Designing a minibinder for a Faecalitalea cylindroides protein

The binder covers a mostly helical surface, fringed by loops, on a carboxymuconolactone decarboxylase-like domain-containing protein from Faecalitalea cylindroides. The structures and binding effects described here are all computed, and only experiments could confirm them.

The target, possibly one domain of the full protein: MLTKVIYIDIDRKSYPMTFSLACLKHMDSIQMIASKVQKNQSISDSAEVIARMLSAMITSGCYYCNEMHLTNYKNSPAENGKIKPLSEEKILHFIPADEQSLKYVVQKIQLCVNVSNAKSINAVNSVNSKKKKKKR

The starting minibinder, 89 residues long: SIIILYAEAALILIYLYQIKMAKEKAEEGDEEAEKIIKKRKKQIKEILKNMKKKNGLSEDDIVKMFKDYFEDIDEEDLEELKEILKELR

Structure prediction before any mutation:
């Protein structure tokens, strides 16, 4: 099984995201908050669901990149070769509350989940290796 | 209230993923996979009921919302969502 890392830009830094078994470990807590959203239609519980999903995926991505030494990339938040994951609390403070920012976050969550699919892995493997030469 | 819809949509996407992952094993007769599919469908149905009752969204509104929120949504996920909506009728 090949791990695909997705990146999300938060405060000008590119944080890695993966959807791993570690994310599933957090699903019980996410489902508890989700039940409160369903019953109470709470704005704050809804924000917490999104932030907890994102924090779990970023924490998983950071662990993978730190273990695999994949921390030296453009706009990496790494310090001393290690990426510190964003807590739920930091995400709640750093993500703007406007609709376009929320849409961006949810689209990254969707992409992260989708690349765990075997179909997404196969699409990556079909990369065209020939590149058209640019003229003069 | 828009953030409630974003949170519910994100939950449905995760549940649809878990159903997709379980379908191949369930077709092979795996009982645990069949239980996962049933549980996740039930959870999706509960969210969809809230969208219809508390947010006043029609089935077409819900499908449009997913297309708007997730520009590159997998057609397989959209078709599964539509099938679950039919089961709610």
């Amino acid at each position: 099984m090949l791990t695909k890392v997705i990146y999300i830009d938060i405060d000008r830094k590119s944080y890695p995201m993966t959807f791993s078994l570690a994310c599933l470990k957090h699903m019980d807590s996410i489902q508890m908050i989700a039940s409160k959203v369903q019953k109470n239609q709470s704005i704050s519980d809804s924000a917490e669901v999104i932030a907890r999903m994102l924090s779990a995926m970023i924490t998983s991505g950071c662990y993978y990149c730190n273990e695999m030494h994949l921390t030296n990339y453009k706009n990496s938040p790494a310090e001393n070769g290690k990426i510190k994951p964003l807590s739920e609390e930091k995400i709640l403070h750093f993500i703007p509350a406007d609709e376009q920012s929320l849409k961006y976050v949810v689209q990254k969550i969707q992409l992260c989940v989708n690349v765990s699919n075997a179909k997404s892995i196969n699409a990556v493997n079909s990369v065209n290796s020939k590149k058209k030469k640019k003229k003069r | 209230s828009i953030i409630i819809l974003y949170a519910e949509a994100a939950l449905i996407l995760i549940y649809l993923y878990q159903i997709k992952m379980a379908k191949e094993k369930a077709e092979e007769g795996d009982e645990e996979a069949e239980k996962i599919i049933k549980k996740r469908k039930k959870q999706i149905k509960e969210i969809l009921k809230n969208m219809k009752k508390k947010n006043g969204l029609s089935e077409d509104d819900i499908v449009k919302m997913f297309k708007d929120y997730f520009e590159d949504i997998d057609e397989e996920d959209l078709e599964e969502l539509k099938e679950i909506l039919k089961e709610l009728r």

The binder lays its first helix along this surface, flanked by its second helix and a loop after its third. Each round changes the baseline, meaning the best design so far. Residues belong to the binder unless identified as the target's.

Round 1. Problem: What does Ile3Val/Leu13Trp, in the first helix, do to binding? Solution: The pair is predicted to improve it and enters the baseline. Val3 keeps isoleucine's contacts with target Ile43, Ser46, Ala47 and Leu102. Leu13 met target Gln110, whereas Trp13 also reaches target Val113. The broad ring plausibly covers more nonpolar surface, although neither change is tested alone.

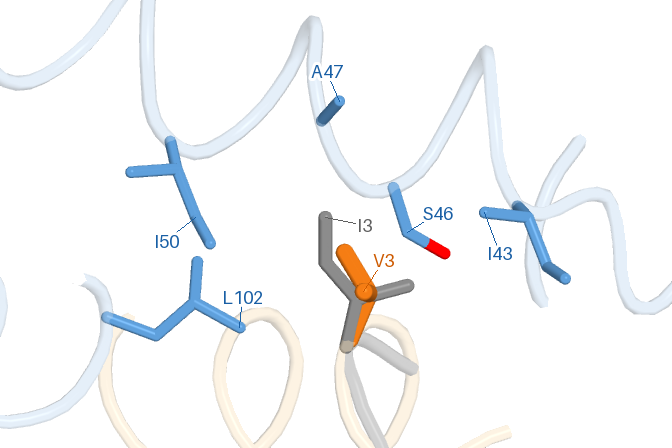
Ile3Val beside target Ile43, Ser46, Ala47 and Leu102, with the old side chain gray, the new one orange and target residues blue. Each close-up shows one of several predicted models, with close polar atoms joined by dashes; the discussion ignores those that don't recur across predictions.

Round 2. Problem: How does Val3Glu/Gln43Leu, spanning the first two helices, compare? Solution: It is predicted to be harmless but no advance, so the baseline stays. Glu3 retains target Ile43 and Leu102 while losing target Ser46 and Ala47. Leu43 rests against target Gln31, which glutamine only grazed. Losses and gains may cancel.

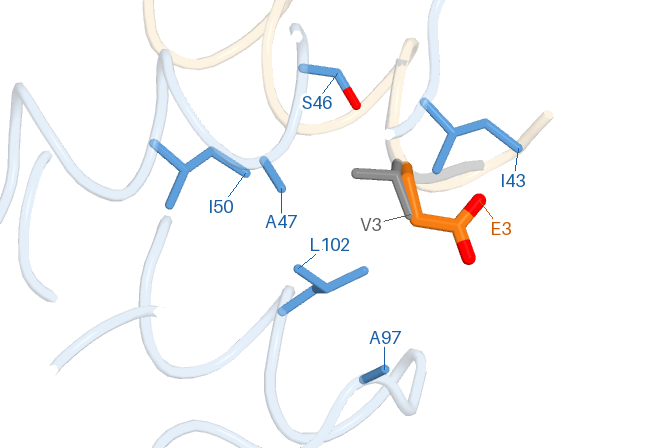
Val3Glu with target Ile43, Ser46, Ala47 and Leu102.

Round 3. Problem: What follows from Tyr6Gln/Asp68Tyr, in the first and third helices? Solution: The modelled interaction gets weaker, and the pair is dropped. Tyr6 hydrogen-bonds to target Glu99 and lies against target Leu102, Lys103 and Val106, while Asp68 forms a salt bridge with that lysine. The variant cannot be placed reliably, but losing either the ring or the charge pair could matter.

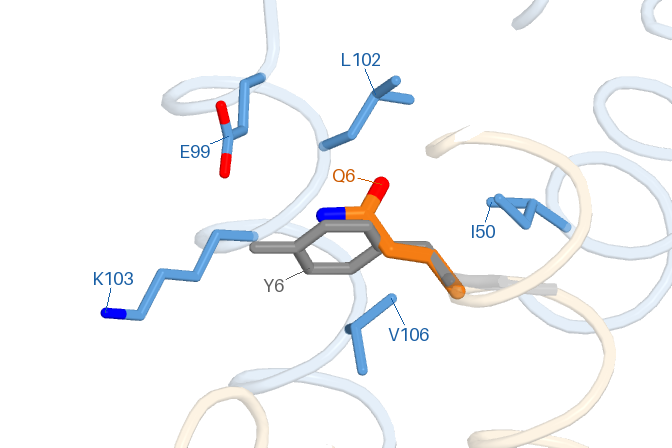
Tyr6Gln with target Glu99, Leu102, Lys103 and Val106.

Round 4. Problem: What is the effect of Phe70Tyr, in the loop after the third helix? Solution: This change is predicted to impair binding and is set aside. Phe70 sits against target Val106 and Gln110. The added hydroxyl may be crowded or lack a partner there, though the variant's position is too uncertain to tell.

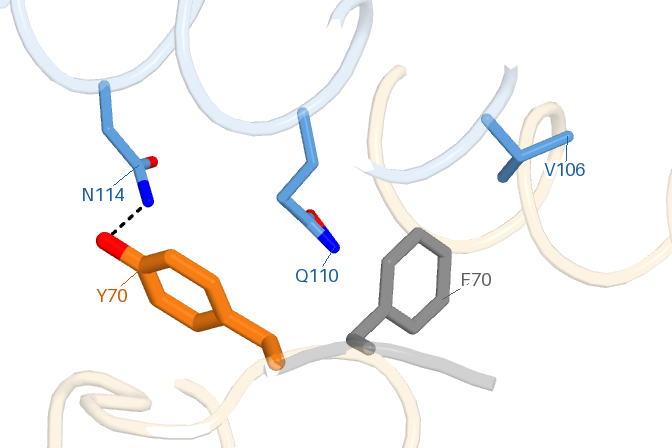
Phe70Tyr with target Val106, Gln110 and Asn114.

Round 5. Problem: How does Ser1Met, at the amino terminus, fare? Solution: It is predicted to be harmful, so serine remains. Ser1 only brushes target Ile43, and the variant yields no dependable arrangement. So marginal a contact does not explain the loss.

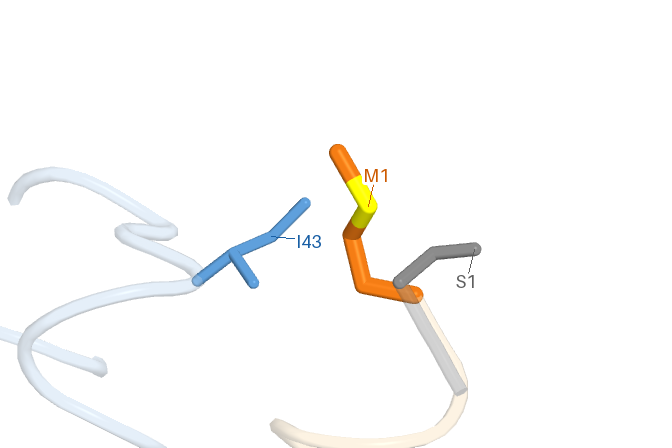
Ser1Met beside target Ile43.

Round 6. Problem: What happens with Ala7Val/Lys54Glu/Glu71Gln? Solution: The modelled interaction weakens, leaving the baseline as it was. In the first helix, Ala7 fits against target Ser46, Val49 and Ile50. In the second, Lys54 hydrogen-bonds to the backbone of target Gln38 and Lys39, while the backbone of loop residue Glu71 bonds to target Gln110. Valine may crowd its site, and glutamate cannot donate lysine's bonds, but no trustworthy structure separates these possibilities.

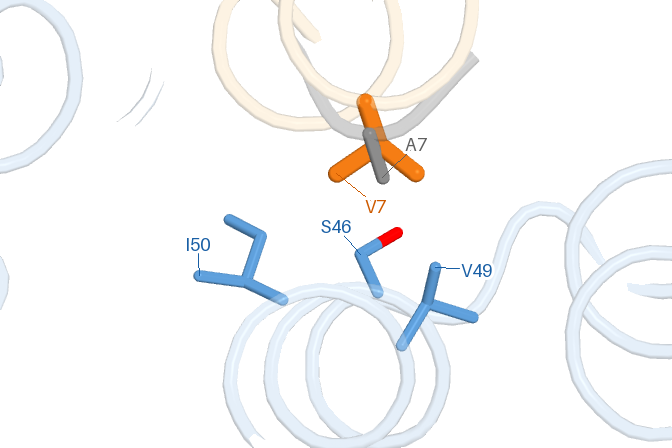
Ala7Val with target Ser46, Val49 and Ile50.

Round 7. Problem: What does Tyr6Lys do on its own? Solution: It is predicted to impair binding severely and is discarded. Lysine might in principle pair with target Glu99, yet no convincing complex emerges. A flexible, charged chain is probably a poor substitute for a ring lying against target Leu102 and Val106.

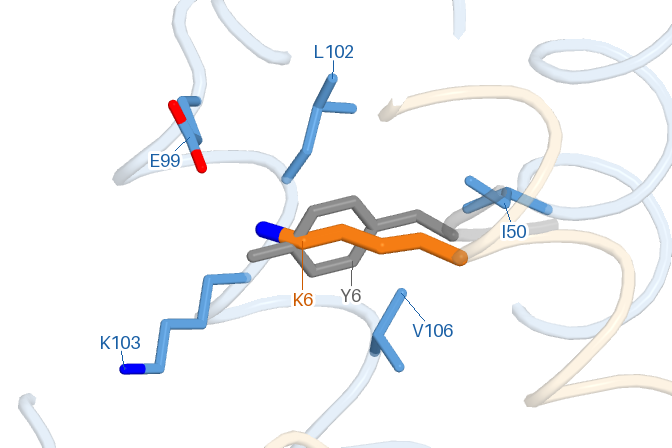
Tyr6Lys with target Glu99, Leu102, Lys103 and Val106.

Round 8. Problem: Where does Ala7Val/Asp72Glu lead? Solution: The modelled interaction gets much weaker, and neither change is kept. The variant's placement is unresolved. Asp72, in the loop, has no lasting target contact, so suspicion falls on a branched valine pressed against target Ser46, Val49 and Ile50, although it is not isolated.

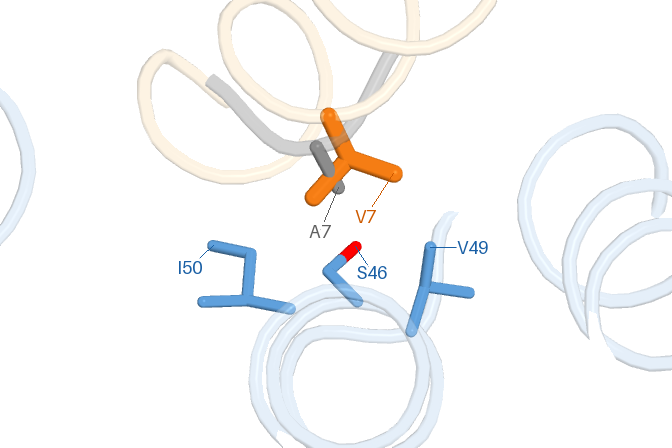
Ala7Val among target Ser46, Val49 and Ile50.

Round 9. Problem: What comes of Ala7Asp/Met21Gly/Glu71Asp? Solution: The set is predicted to be very harmful and is rejected. Again the binder finds no clear position. Aspartate would bring a charge beside the nonpolar target Val49 and Ile50. Met21 scarcely reaches target Asn117, but glycine could loosen the first helix, and shortening Glu71 could disturb its loop. Any of these might contribute.

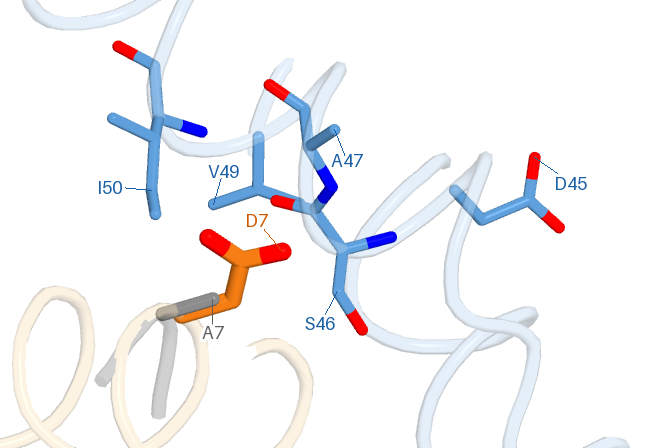
Ala7Asp, laid onto the earlier design's pose, with target Asp45, Ser46, Val49 and Ile50.

Round 10. Problem: How does the design respond to Tyr6His/Lys54Tyr? Solution: The modelled interaction gets stronger, and both changes carry forward. His6 stays against target Leu102 and Val106 but gives up tyrosine's contacts with target Glu99 and Lys103. Tyr54 keeps target Gln41 without lysine's backbone bonds. Elsewhere, Ile2 gains target Leu102, and Glu8 and Glu46 engage target Gln38. The pair may let the binder settle differently while preserving a ring at position 6.

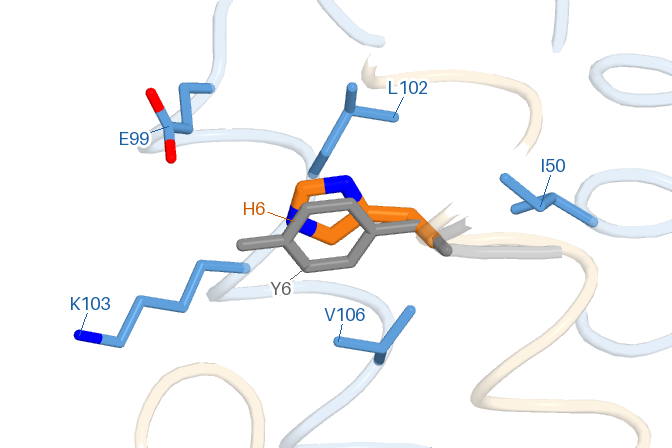
Tyr6His with target Glu99, Leu102, Lys103 and Val106.

Round 11. Problem: What about Ile14Tyr, midway along the first helix? Solution: It is predicted to be helpful and joins the baseline. Ile14 touched target Met27 and Met53, whereas Tyr14 touches target Met27 and Phe19. A longer aromatic side chain seems to suit this nonpolar patch. Glu8 also gains a hydrogen bond to target Gln41, while Glu71 loses its backbone bond to target Gln110.

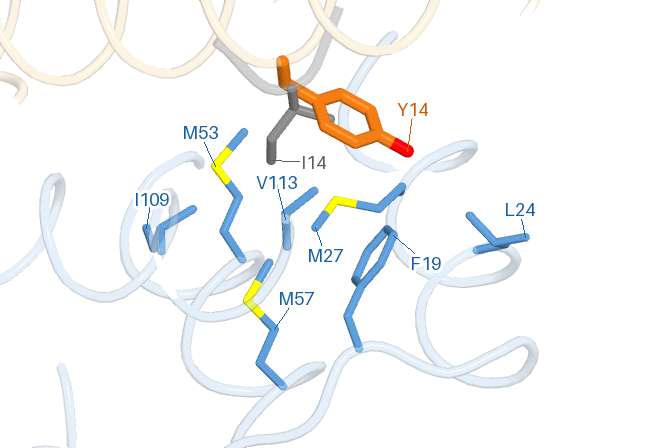
Ile14Tyr with target Phe19, Met27 and Met53.

Round 12. Problem: What difference does Ile2Pro make at the start of the first helix? Solution: It is predicted to be essentially neutral, and isoleucine stays. Ile2 meets target Asp98, Glu99 and Leu102, of which proline keeps only Glu99. These edge contacts may contribute little, and a helix's first turn generally accommodates proline.

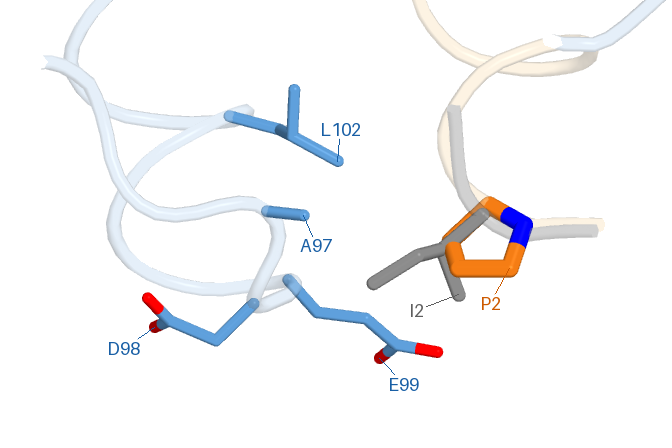
Ile2Pro with target Asp98, Glu99 and Leu102.

Round 13. Problem: How does Glu8Pro/Glu24Leu, further along that helix, turn out? Solution: The modelled interaction becomes far weaker, so the pair is abandoned. Glu8 hydrogen-bonds to target Gln41, while Glu24 hardly meets target Lys119. Proline cannot make that bond and tends to kink a helix from within. It is the likelier cause, though the variant offers no reliable structure to check.

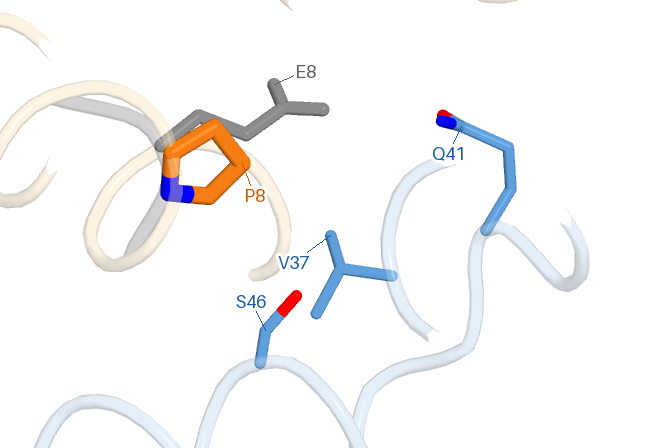
Glu8Pro with target Val37, Gln41 and Ser46.

Round 14. Problem: What results from Ala10Leu/Gln43Asn/Tyr69Lys, with a change in each helix? Solution: The combination is predicted to improve binding and becomes the baseline. Ala10 only skimmed target Met53 and Val106, whereas Leu10 nestles against these and target Ile50 and Ile109. Lys69 keeps tyrosine's backbone bond to target Gln107 and adds a salt bridge to target Glu99. Position 43 stays peripheral, moving from target Gln31 to Gln38. Filling a nonpolar hollow and pairing charges are both plausible gains, but their shares are unknown.

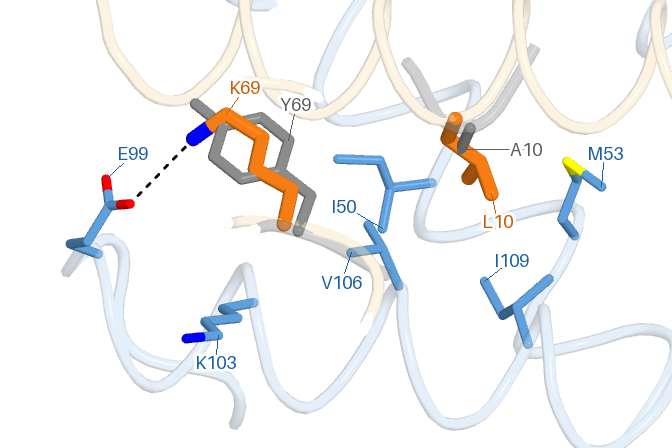
Tyr69Lys and Ala10Leu with target Ile50, Met53, Glu99, Val106 and Ile109.

Round 15. Problem: What does His6Leu do to the interface? Solution: It is predicted to be strongly harmful, and histidine is retained. His6 now touches target Glu99, Leu102 and Val106, but leucine reaches only Leu102. Ile2 also loses contacts, and Tyr15 loses its hydrogen bond to target Gln38. Together with the glutamine and lysine variants, this suggests that a flat ring matters more here than hydrophobicity alone.

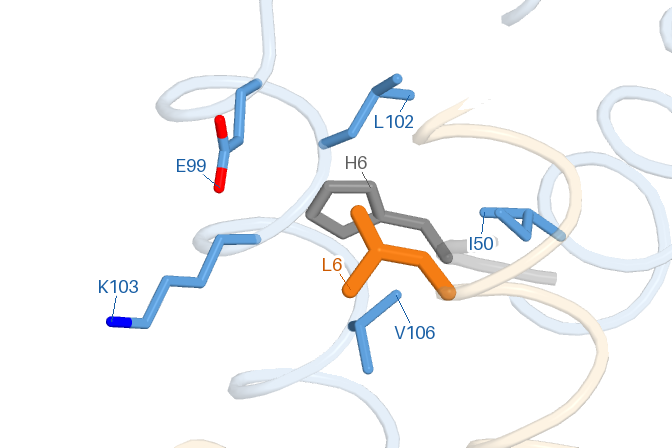
His6Leu with target Glu99, Leu102 and Val106.

Round 16. Problem: What is the outcome of the charge reversal Glu8Lys? Solution: The modelled interaction strengthens, and lysine is adopted. Glutamate's hydrogen bond to target Gln41 gives way to bonds with the backbone of target Val37 and Asn40. Lysine's amino group can donate to backbone carbonyls, as a carboxylate cannot, which likely explains the gain. Nearby, Glu46 gains a hydrogen bond to target Gln38.

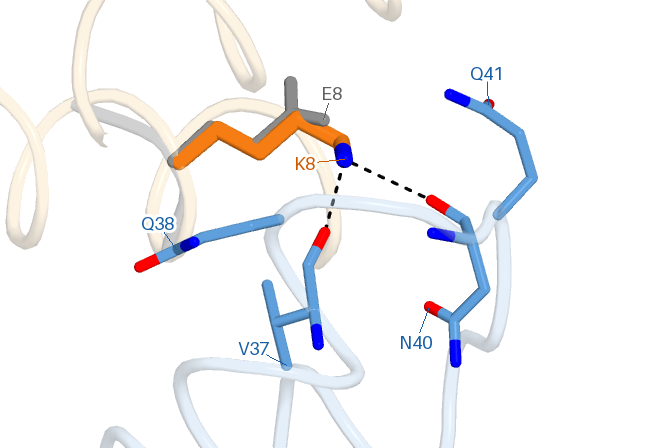
Glu8Lys with target Val37, Gln38, Asn40 and Gln41.

Round 17. Problem: How does Ile47Gln, in the second helix, affect binding? Solution: It is predicted to impair binding greatly and is not kept. Both side chains lie against target Gln38, but the variant loses Lys8's bonds to target Val37 and Asn40 and Tyr15's bond to target Gln38. Isoleucine's nonpolar bulk may hold these neighbors in position.

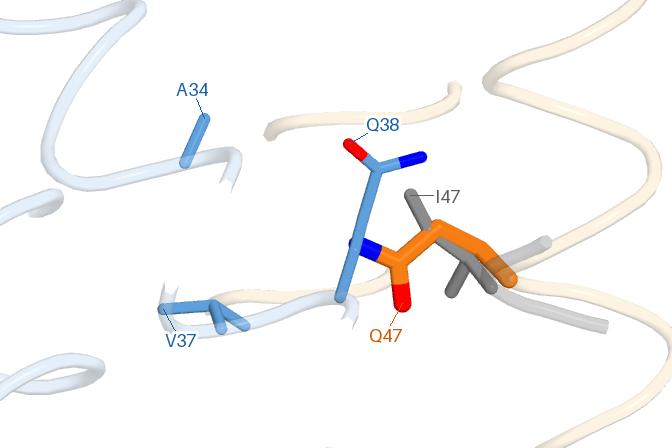
Ile47Gln with target Ala34, Val37 and Gln38.

Round 18. Problem: What happens when Ile4Tyr/Glu71Tyr is introduced? Solution: The modelled interaction gets much weaker, and the baseline stands. Tyr4 retains target Gln41, Ser42 and Ile43, even adding a bond to the backbone of that glutamine. Tyr71 trades a salt bridge with target Lys103 for contact with target Gln107, while Ser1 and Val3 lose target Ile43. The missing charge pair or a displaced helix tip could be responsible.

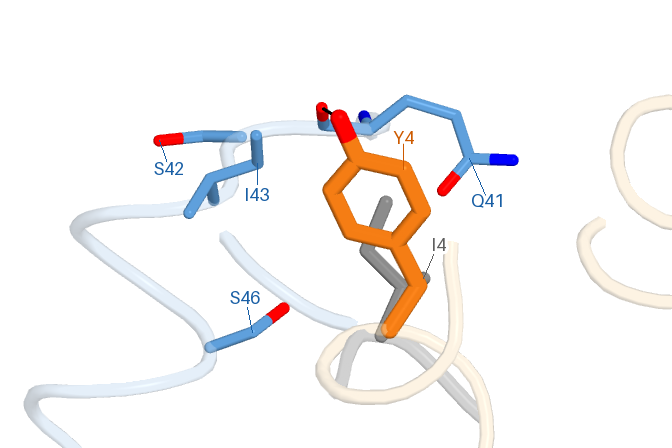
Ile4Tyr with target Gln41, Ser42, Ile43 and Ser46.

The best design overall comes from round 16 and carries Ile3Val/Tyr6His/Glu8Lys/Ala10Leu/Leu13Trp/Ile14Tyr/Gln43Asn/Lys54Tyr/Tyr69Lys. It is predicted to bind far better than the start, with a confidently modelled interface.

Its sequence is: SIVILHAKALLIWYYLYQIKMAKEKAEEGDEEAEKIIKKRKKNIKEILKNMKKYNGLSEDDIVKMFKDKFEDIDEEDLEELKEILKELR

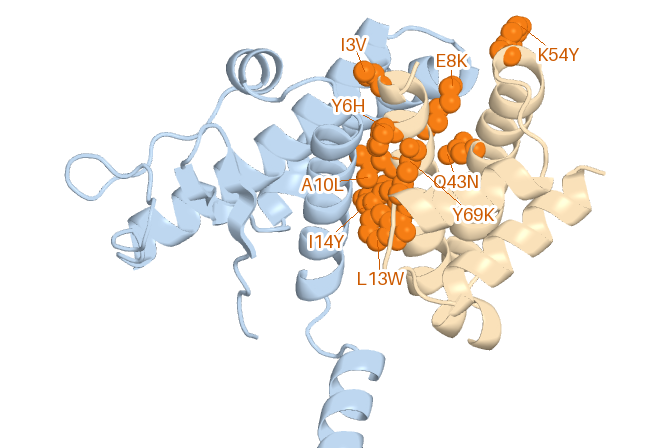
The final complex, with the target pale blue, the binder pale orange and side chains that differ from the start as orange spheres.

The predictions favor a first helix that matches the target's nonpolar surface in shape. That means a ring at position 6 against target Leu102 and Val106, a small alanine at 7 against target Ser46 and Ile50, and leucine at 10 against target Met53, Val106 and Ile109. Aromatics suit position 13, by target Val113, and position 14, by target Phe19 and Met27. The evidence for 7, 10 and 13 comes only from combined changes.

Around this core, the predictions favor lysine at 8 for the backbone of target Val37 and Asn40, isoleucine at 47 beside target Gln38, and phenylalanine at 70 against target Val106 and Gln110. Salt bridges from Lys69 to target Glu99 and from Glu71 to target Lys103 look useful, though neither is tested alone. They disfavor methionine at 1, side chains without a ring at 6, glutamine at 47 and tyrosine at 70 and, less certainly, bulk or charge at 7 and proline inside the first helix.